# Side-chain replacements in a nanobody against a phosphotransferase IIB protein

The target was the lactose/cellobiose-specific IIB component of the phosphotransferase system from an Erysipelotrichaceae bacterium, possibly one domain of a longer protein.

Target sequence: MNILLICAAGMTTSILVNNMRKFADPSDKISAYPLVFLSEHIQDCDVILVGPQTSHMFKVIEDEAKALGKGVAMMDPTALAKVDGAVMYQQAKDLYESLPKL

The binder was a nanobody of 117 residues, numbered here sequentially along the chain and not by an antibody scheme.

Starting nanobody: QVQLVESGGGLVQPGGSLRLSCAASRSIAGADYTGWYRQAPGKERESVASHERGGPPYYADSVKGRFTISRDNAKNTVYLQMNSLKPEDTAVYYCTTLFLRGLYASWGQGTQVTVSS

Backbone model:
Amino acid sequence: MNILLICAAGMTTSILVNNMRKFADPSDKISAYPLVFLSEHIQDCDVILVGPQTSHMFKVIEDEAKALGKGVAMMDPTALAKVDGAVMYQQAKDLYESLPKL
Amino acid sequence: QVQLVESGGGLVQPGGSLRLSCAASRSIAGADYTGWYRQAPGKERESVASHERGGPPYYADSVKGRFTISRDNAKNTVYLQMNSLKPEDTAVYYCTTLFLRGLYASWGQGTQVTVSS
Repeated sequence: MNILLICAAGMTTSILVNNMRKFADPSDKISAYPLVFLSEHIQDCDVILVGPQTSHMFKVIEDEAKALGKGVAMMDPTALAKVDGAVMYQQAKDLYESLPKL
Repeated sequence: QVQLVESGGGLVQPGGSLRLSCAASRSIAGADYTGWYRQAPGKERESVASHERGGPPYYADSVKGRFTISRDNAKNTVYLQMNSLKPEDTAVYYCTTLFLRGLYASWGQGTQVTVSS
């Protein structure tokens, strides 16, 4: 599955992505981008995790992503604060597995 | 379509100030995101400052306290006030907007800022 994280760029985001990759299948793709790049990457992902700093825009992001058949959830804020790649990856996987099959 | 045109770049000495402007060809009052990015030669493009509708402004740690993003709705223009400039601030600066409805992002052509003695 292809996972897109939408959050402010920074060192914490890079560490989180690397930590998530430790639990990922080799075929998984995990990318993180600021909100402005959402339109550029949304077609290539299966699921989107939105950072808490962007929570005020979540409903609009969810509406647009659902229209394209993408899974969307807010990042677990404790997992983000602890840079917990295992929990964050599992959240994405649970979201992906909850999507309607083709 | 929204066209964005940056201006106000140039050569300035360390410790100097510049004000960048981003003029939009249409109203950006409905934009969900406005922001400034920069790219120095041989480096990746980085976020400098941004504002998401309904939230506080964001600043990169390297520019906090020195740079300020603002908007003039009457002029349909976004600004970046850059104070206490350092040689490390030398880059091409890009303005950007995003409308989430329709997932439409726009980018300007960039303006060069050079901080050198």

The site spanned helices and neighboring loops. Target L35, V36 and F37 formed a hydrophobic loop surface beside a helical patch that included L38, I42, M57, V60 and I61, with polar residues such as H56 and E64 nearby. The nanobody approached with all three binding loops (CDR1, CDR2 and CDR3) and part of its framework.

All structures and binding effects described here were computed, not measured. Each candidate carried one replacement and was compared with the template, meaning the best design up to that point.

## E52K

Against the target, the E52K candidate was predicted to perform on par with the template. In CDR2, the glutamate had touched target L35, T54 and H56 and hydrogen-bonded to T54 and H56. Lysine kept the bond to T54, formed one to the Q53 backbone, and lay against L35, H56 and M57. Reversing the charge apparently traded one set of polar contacts for a comparable set, and E52 stayed.

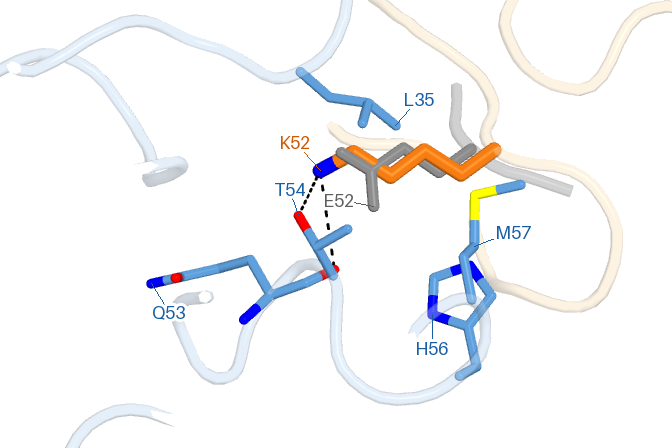
E52K is shown with the old side chain in gray, the new one in orange, and target L35, Q53, T54, H56 and M57 in blue. Throughout, dashed lines are the polar contacts of just the one model drawn; a bond that most other predictions lack is treated as absent in the text.

## A105H

Modelling suggested that A105H would make the binder more potent than the template. The CDR3 alanine had only grazed target V36 and S39. Histidine rested against V36, F37 and E40 and hydrogen-bonded to E40 and the V36 backbone. Its ring, both flat and polar, probably suited this border between hydrophobic and acidic surface.

Elsewhere, binder Y58 gained contact with target A9, while binder E52 lost its packing against T54, and binder T96 and W107 lost theirs against V36. This candidate became the template.

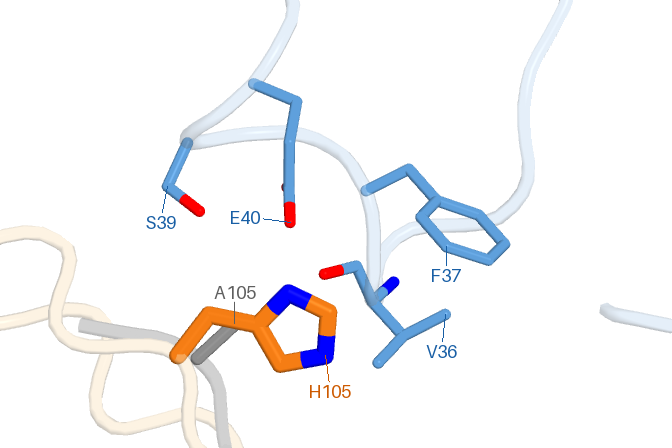
A105H is shown with target V36, F37, S39 and E40.

## Y58D

The binder bearing Y58D was predicted to engage the target about as tightly as the template did. The CDR2 tyrosine had leaned on target A9 and G10, whereas aspartate found no lasting partner. A visible contact can contribute little, as this one seemed to. Y58 was retained.

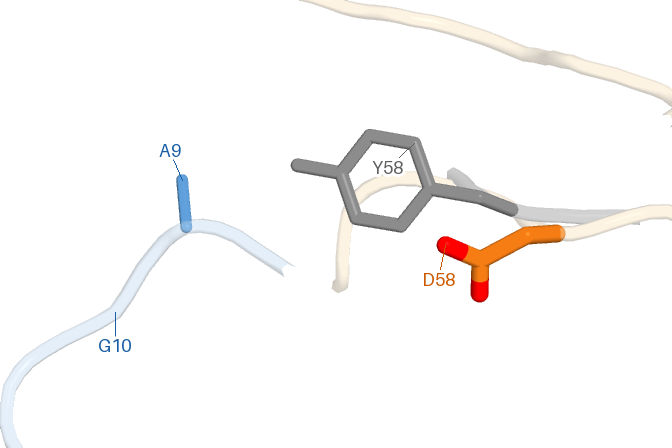
Y58D is shown with target A9 and G10.

## G102D

Predicted binding held with G102D. The backbone of this CDR3 glycine had hydrogen-bonded to target E64, but aspartate made no consistent contact with the target. Binder L100 picked up target L38, while binder R101 lost V60. These shifts may have balanced out, and the template kept its glycine.

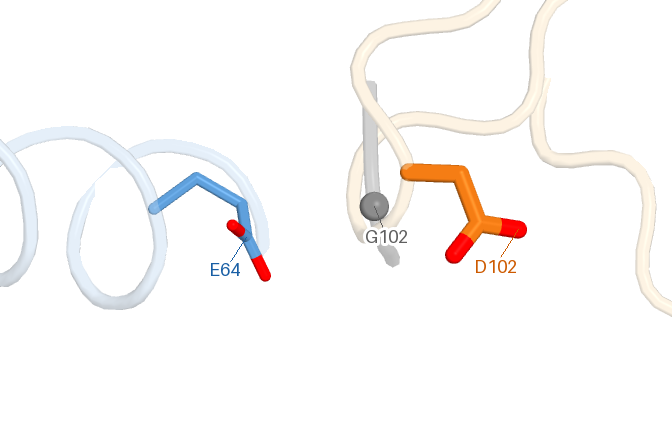
G102D is shown with target E64.

## Y58H

Given Y58H, the candidate was expected to equal the template in binding. Like aspartate, histidine failed to keep the tyrosine's contacts with target A9 and G10, and binder R101 also slipped away from target V60. This supported the view that position 58 contributed little, and the template was unchanged.

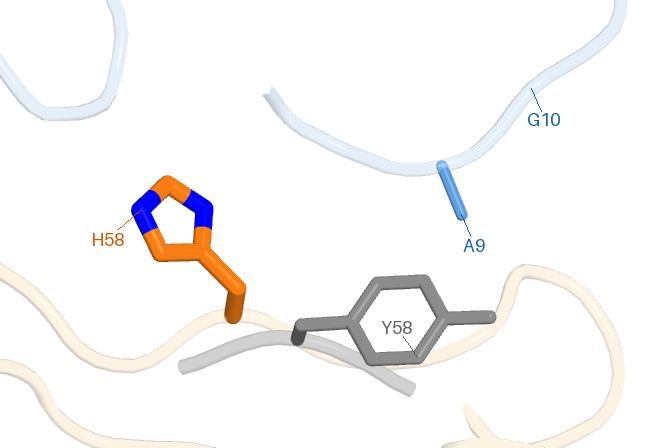
Y58H is shown with target A9 and G10.

## L103D

After L103D, the binder was predicted to hold the target far more loosely than the template did. The CDR3 leucine had nestled among target L38, S39, I42 and E64, while aspartate merely brushed S39 and Q43. Binder L100 gained target L38, and binder R101 lost V60. A short, charged side chain probably could not replace leucine's hydrophobic packing, especially near the acidic E64. L103 stayed.

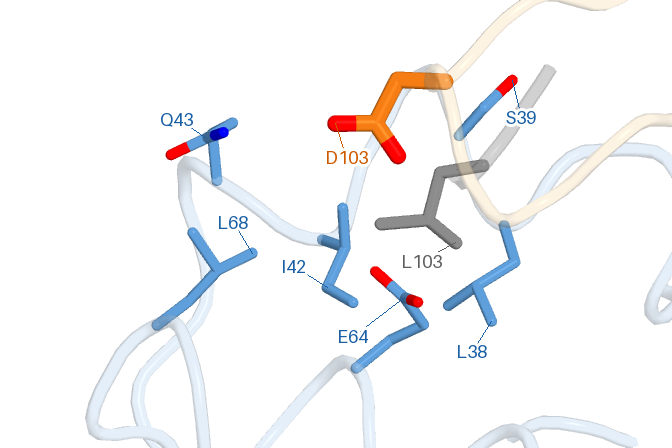
L103D is shown with target L38, S39, I42, Q43, E64 and L68.

## G54Y

The G54Y candidate performed about as well as the template in the predictions. This CDR2 glycine had scarcely reached target H56, and tyrosine settled against it. Aromatic rings often pair favorably with histidine, but the added contact brought no evident gain, for reasons the structure left unclear. The replacement was not kept.

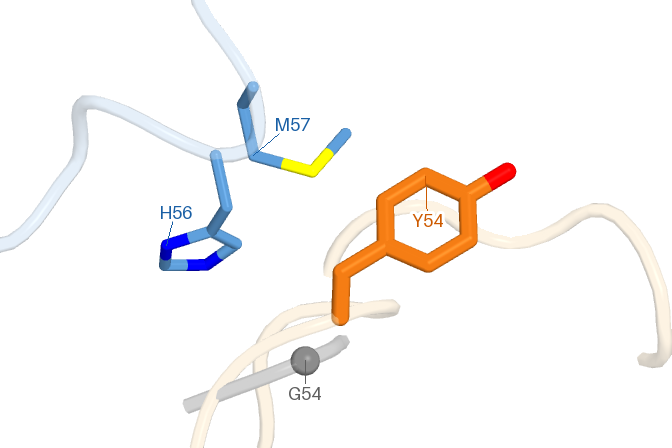
G54Y is shown with target H56 and M57.

## H105V

According to the models, H105V would leave the binder less potent than the template. Valine only skimmed target V36 and S39, giving up histidine's packing against V36, F37 and E40 and its hydrogen bonds. Other binder residues regained contacts (Y33 with target L35, E52 with T54, and T96 with V36), apparently without compensating. Like the original alanine, valine seemed too short and nonpolar for this spot, so H105 remained.

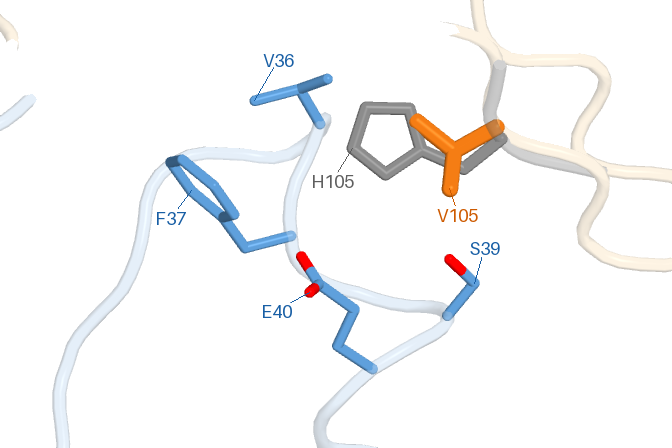
H105V is shown with target V36, F37, S39 and E40.

## L100Y

The binder bearing L100Y was predicted to engage the target much less tightly than the template did. The CDR3 leucine had sat against target M57, V60 and I61, a hydrophobic stretch of helix. With tyrosine, the binder could not be placed reliably, so no new contacts could be read. The larger, rigid ring may not have fitted, and leucine was kept.

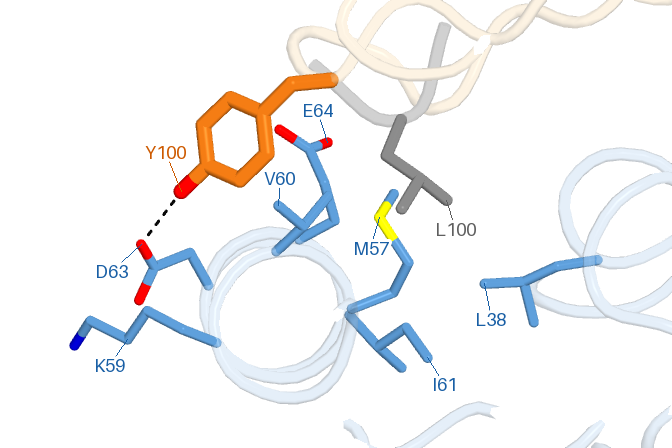
L100Y is shown with target L38, M57, K59, V60, I61, D63 and E64.

## H105S

Predicted binding worsened with H105S. Serine hydrogen-bonded to target S39 but lacked histidine's contacts with V36, F37 and E40. Binder T96 regained target V36, while binder Y58 lost A9. Taken with alanine and valine, this suggested that polarity alone was insufficient and that the position needed histidine's reach and ring surface too. H105 was retained.

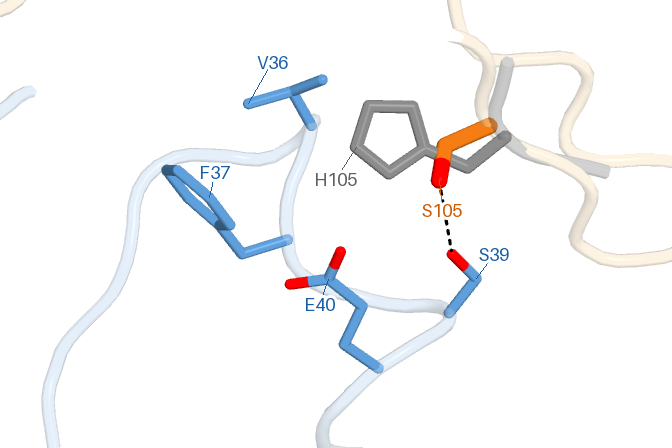
H105S is shown with target V36, F37, S39 and E40.

## L100G

Given L100G, the candidate was expected to fall far short of the template in binding. Glycine removed the side chain that had covered target M57, V60 and I61, and the modelled binding arrangement was again uncertain. It may also have made the loop more flexible. With both a larger and a smaller residue faring badly, leucine's size and shape appeared to matter, and it stayed.

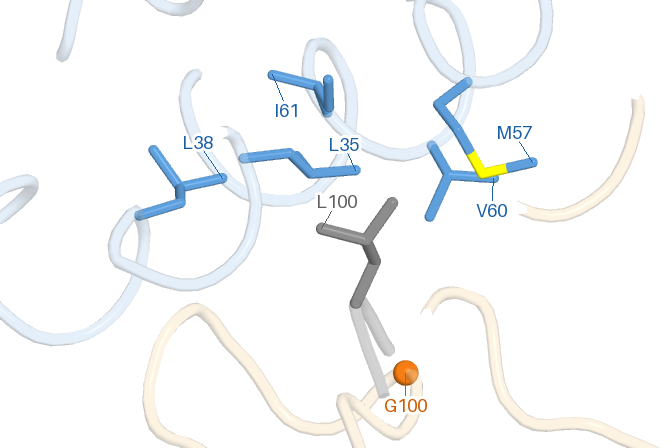
The L100G variant is laid onto the earlier design's pose, with target L35, L38, M57, V60 and I61.

## G55L

After G55L, the binder was predicted to hold the target more tightly than the template did. The CDR2 glycine had made only glancing contact with target H56, whereas leucine lay against it. Covering the histidine ring with a nonpolar side chain was a plausible source of the gain. Since tyrosine at position 54 had reached the same residue without benefit, placement or shape probably counted too. The candidate, carrying H105 and L55, became the template.

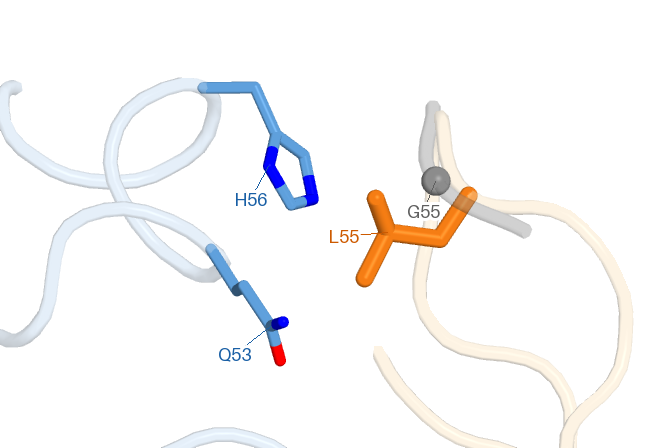
G55L is shown with target Q53 and H56.

## L103Y

The L103Y candidate was computed to perform far worse against the target than the template. Leucine had fitted among target L38, I42 and E64, but the tyrosine variant yielded no trustworthy placement. Together with the aspartate result, this suggested a spot suited to a medium-sized aliphatic side chain, with little tolerance for charge or a bulky ring. L103 remained.

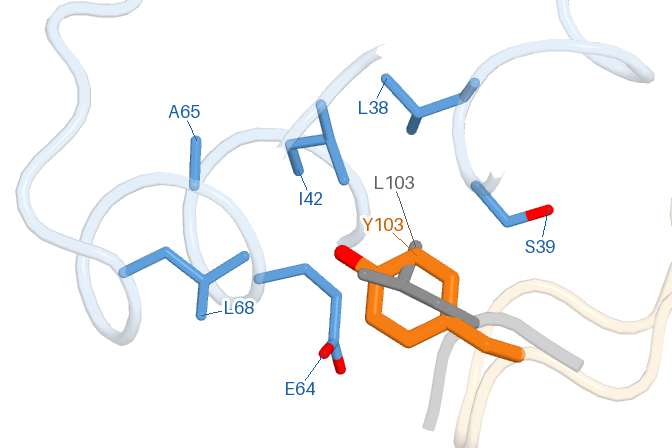
L103Y is shown with target L38, S39, I42, E64, A65 and L68.

## Y58F

Modelling indicated that Y58F would leave the binder about as potent as the template. Phenylalanine, which is tyrosine without its hydroxyl, preserved the contacts with target A9 and G10. Keeping these contacts and losing them had now given the same outcome, as might be expected at a permissive edge of the interface. The template kept Y58.

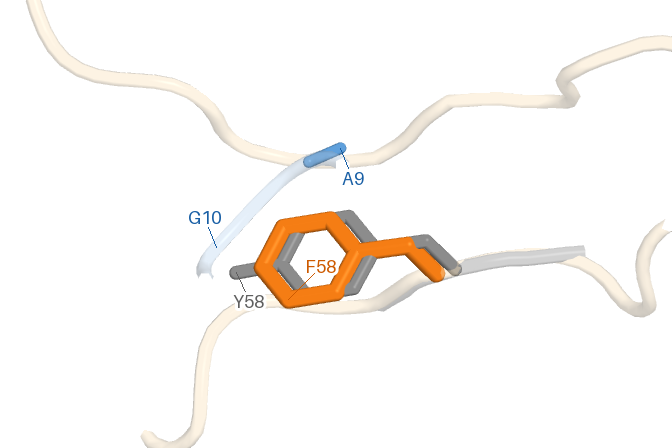
Y58F is shown with target A9 and G10.

## E52T

The binder bearing E52T was predicted to engage the target more tightly than the template did. By this stage the glutamate touched only target L35, without its original hydrogen bonds, and threonine contacted M57 instead. A compact, uncharged residue may have been easier to accommodate beside these hydrophobic side chains. That would fit the lack of gain from lysine, also long and charged, although lysine was tested on an earlier template. T52 joined H105 and L55 in the new template.

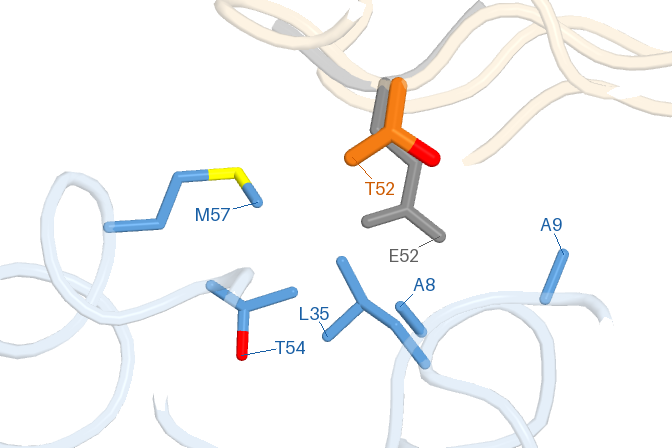
E52T is shown with target A8, A9, L35, T54 and M57.

## G102Y

Predicted binding worsened sharply with G102Y. Tyrosine lost the glycine's backbone hydrogen bond to target E64 and made only faint contact there. Binder T52 also lost target M57, and binder Y58 lost A9 and G10. Aspartate had given up the same hydrogen bond without a penalty, so the likelier cause was the bulky ring shifting the binder enough to disturb CDR2. G102 was kept.

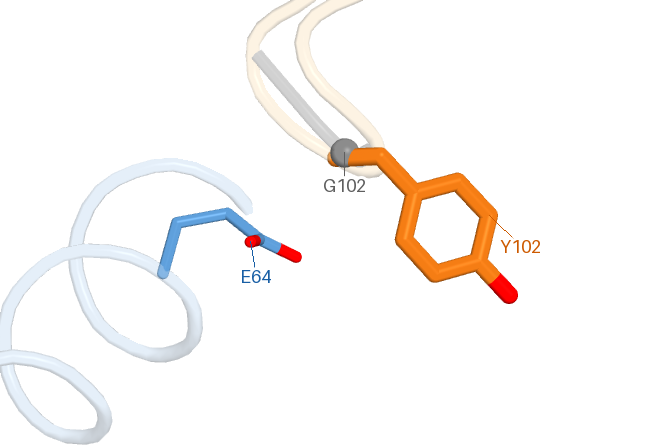
G102Y is shown with target E64.

## L55R

Given L55R, the candidate was expected to fall short of the template in binding. In this template, the leucine rested against target Q53 as well as H56, while arginine kept only H56. Reaching H56 was therefore not enough, and a branched, nonpolar side chain seemed to suit this surface better than a long, charged one. L55 stayed.

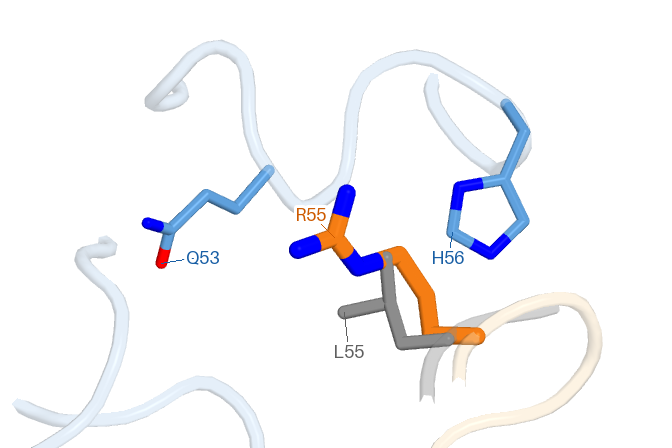
L55R is shown with target Q53 and H56.

## L98Y

After L98Y, the binder was predicted to hold the target much more loosely than the template did. The CDR3 leucine had covered target L35 and V36. Tyrosine kept V36, reached L38 and S39, and hydrogen-bonded to the S39 backbone, but left L35. The contacts alone did not explain so large a drop, though the ring may have crowded a closely fitted area. The replacement was not adopted.

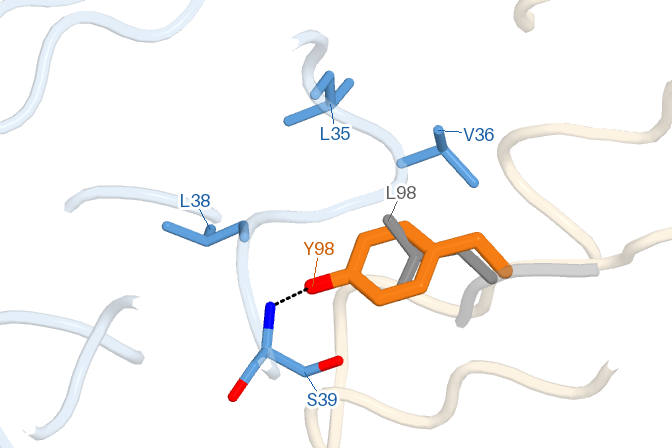
L98Y is shown with target L35, V36, L38 and S39.

## The resulting design and the target's preferences

The best design combined A105H, G55L and E52T. It was predicted to bind far better than the starting nanobody, with a confidently modelled interface.

Final nanobody: QVQLVESGGGLVQPGGSLRLSCAASRSIAGADYTGWYRQAPGKERESVASHTRGLPPYYADSVKGRFTISRDNAKNTVYLQMNSLKPEDTAVYYCTTLFLRGLYHSWGQGTQVTVSS

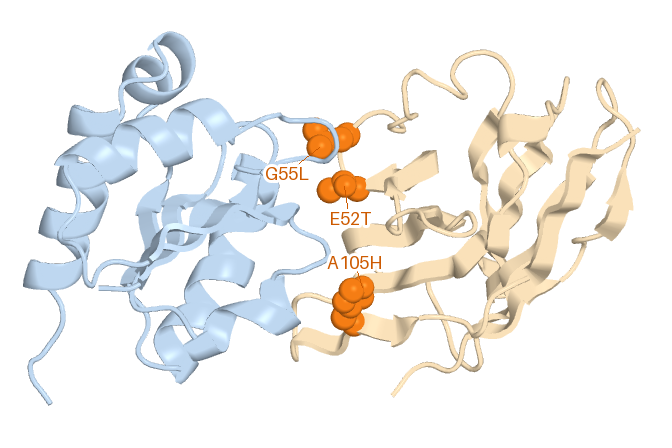
The whole final complex is shown with the target in pale blue, the binder in pale orange, and the side chains that differ from the start as orange spheres.

The predictions favored an interface built on CDR3 leucines: L98 against target L35 and V36, L100 against M57, V60 and I61, and L103 against L38, I42 and E64. Binder Y33, Y37 and W107 also covered the target's V36 and F37 surface, but their importance was not tested.

Around this core, the models preferred histidine at binder position 105, where it could both lie against target V36 and F37 and hydrogen-bond to E40 and the V36 backbone. In CDR2 they favored a nonpolar leucine at 55, facing target Q53 and H56, and a compact, uncharged threonine at 52, beside M57. Position 58 tolerated every replacement tried, and 54 accepted tyrosine without gain.

The changes to avoid, by these predictions, were tyrosine at binder positions 98, 100, 102 or 103, glycine at 100, aspartate at 103, arginine at 55, and small side chains at 105. Overall, they favored preserving the close aliphatic fit of the core and choosing side chains that matched the shape and polarity of its rim.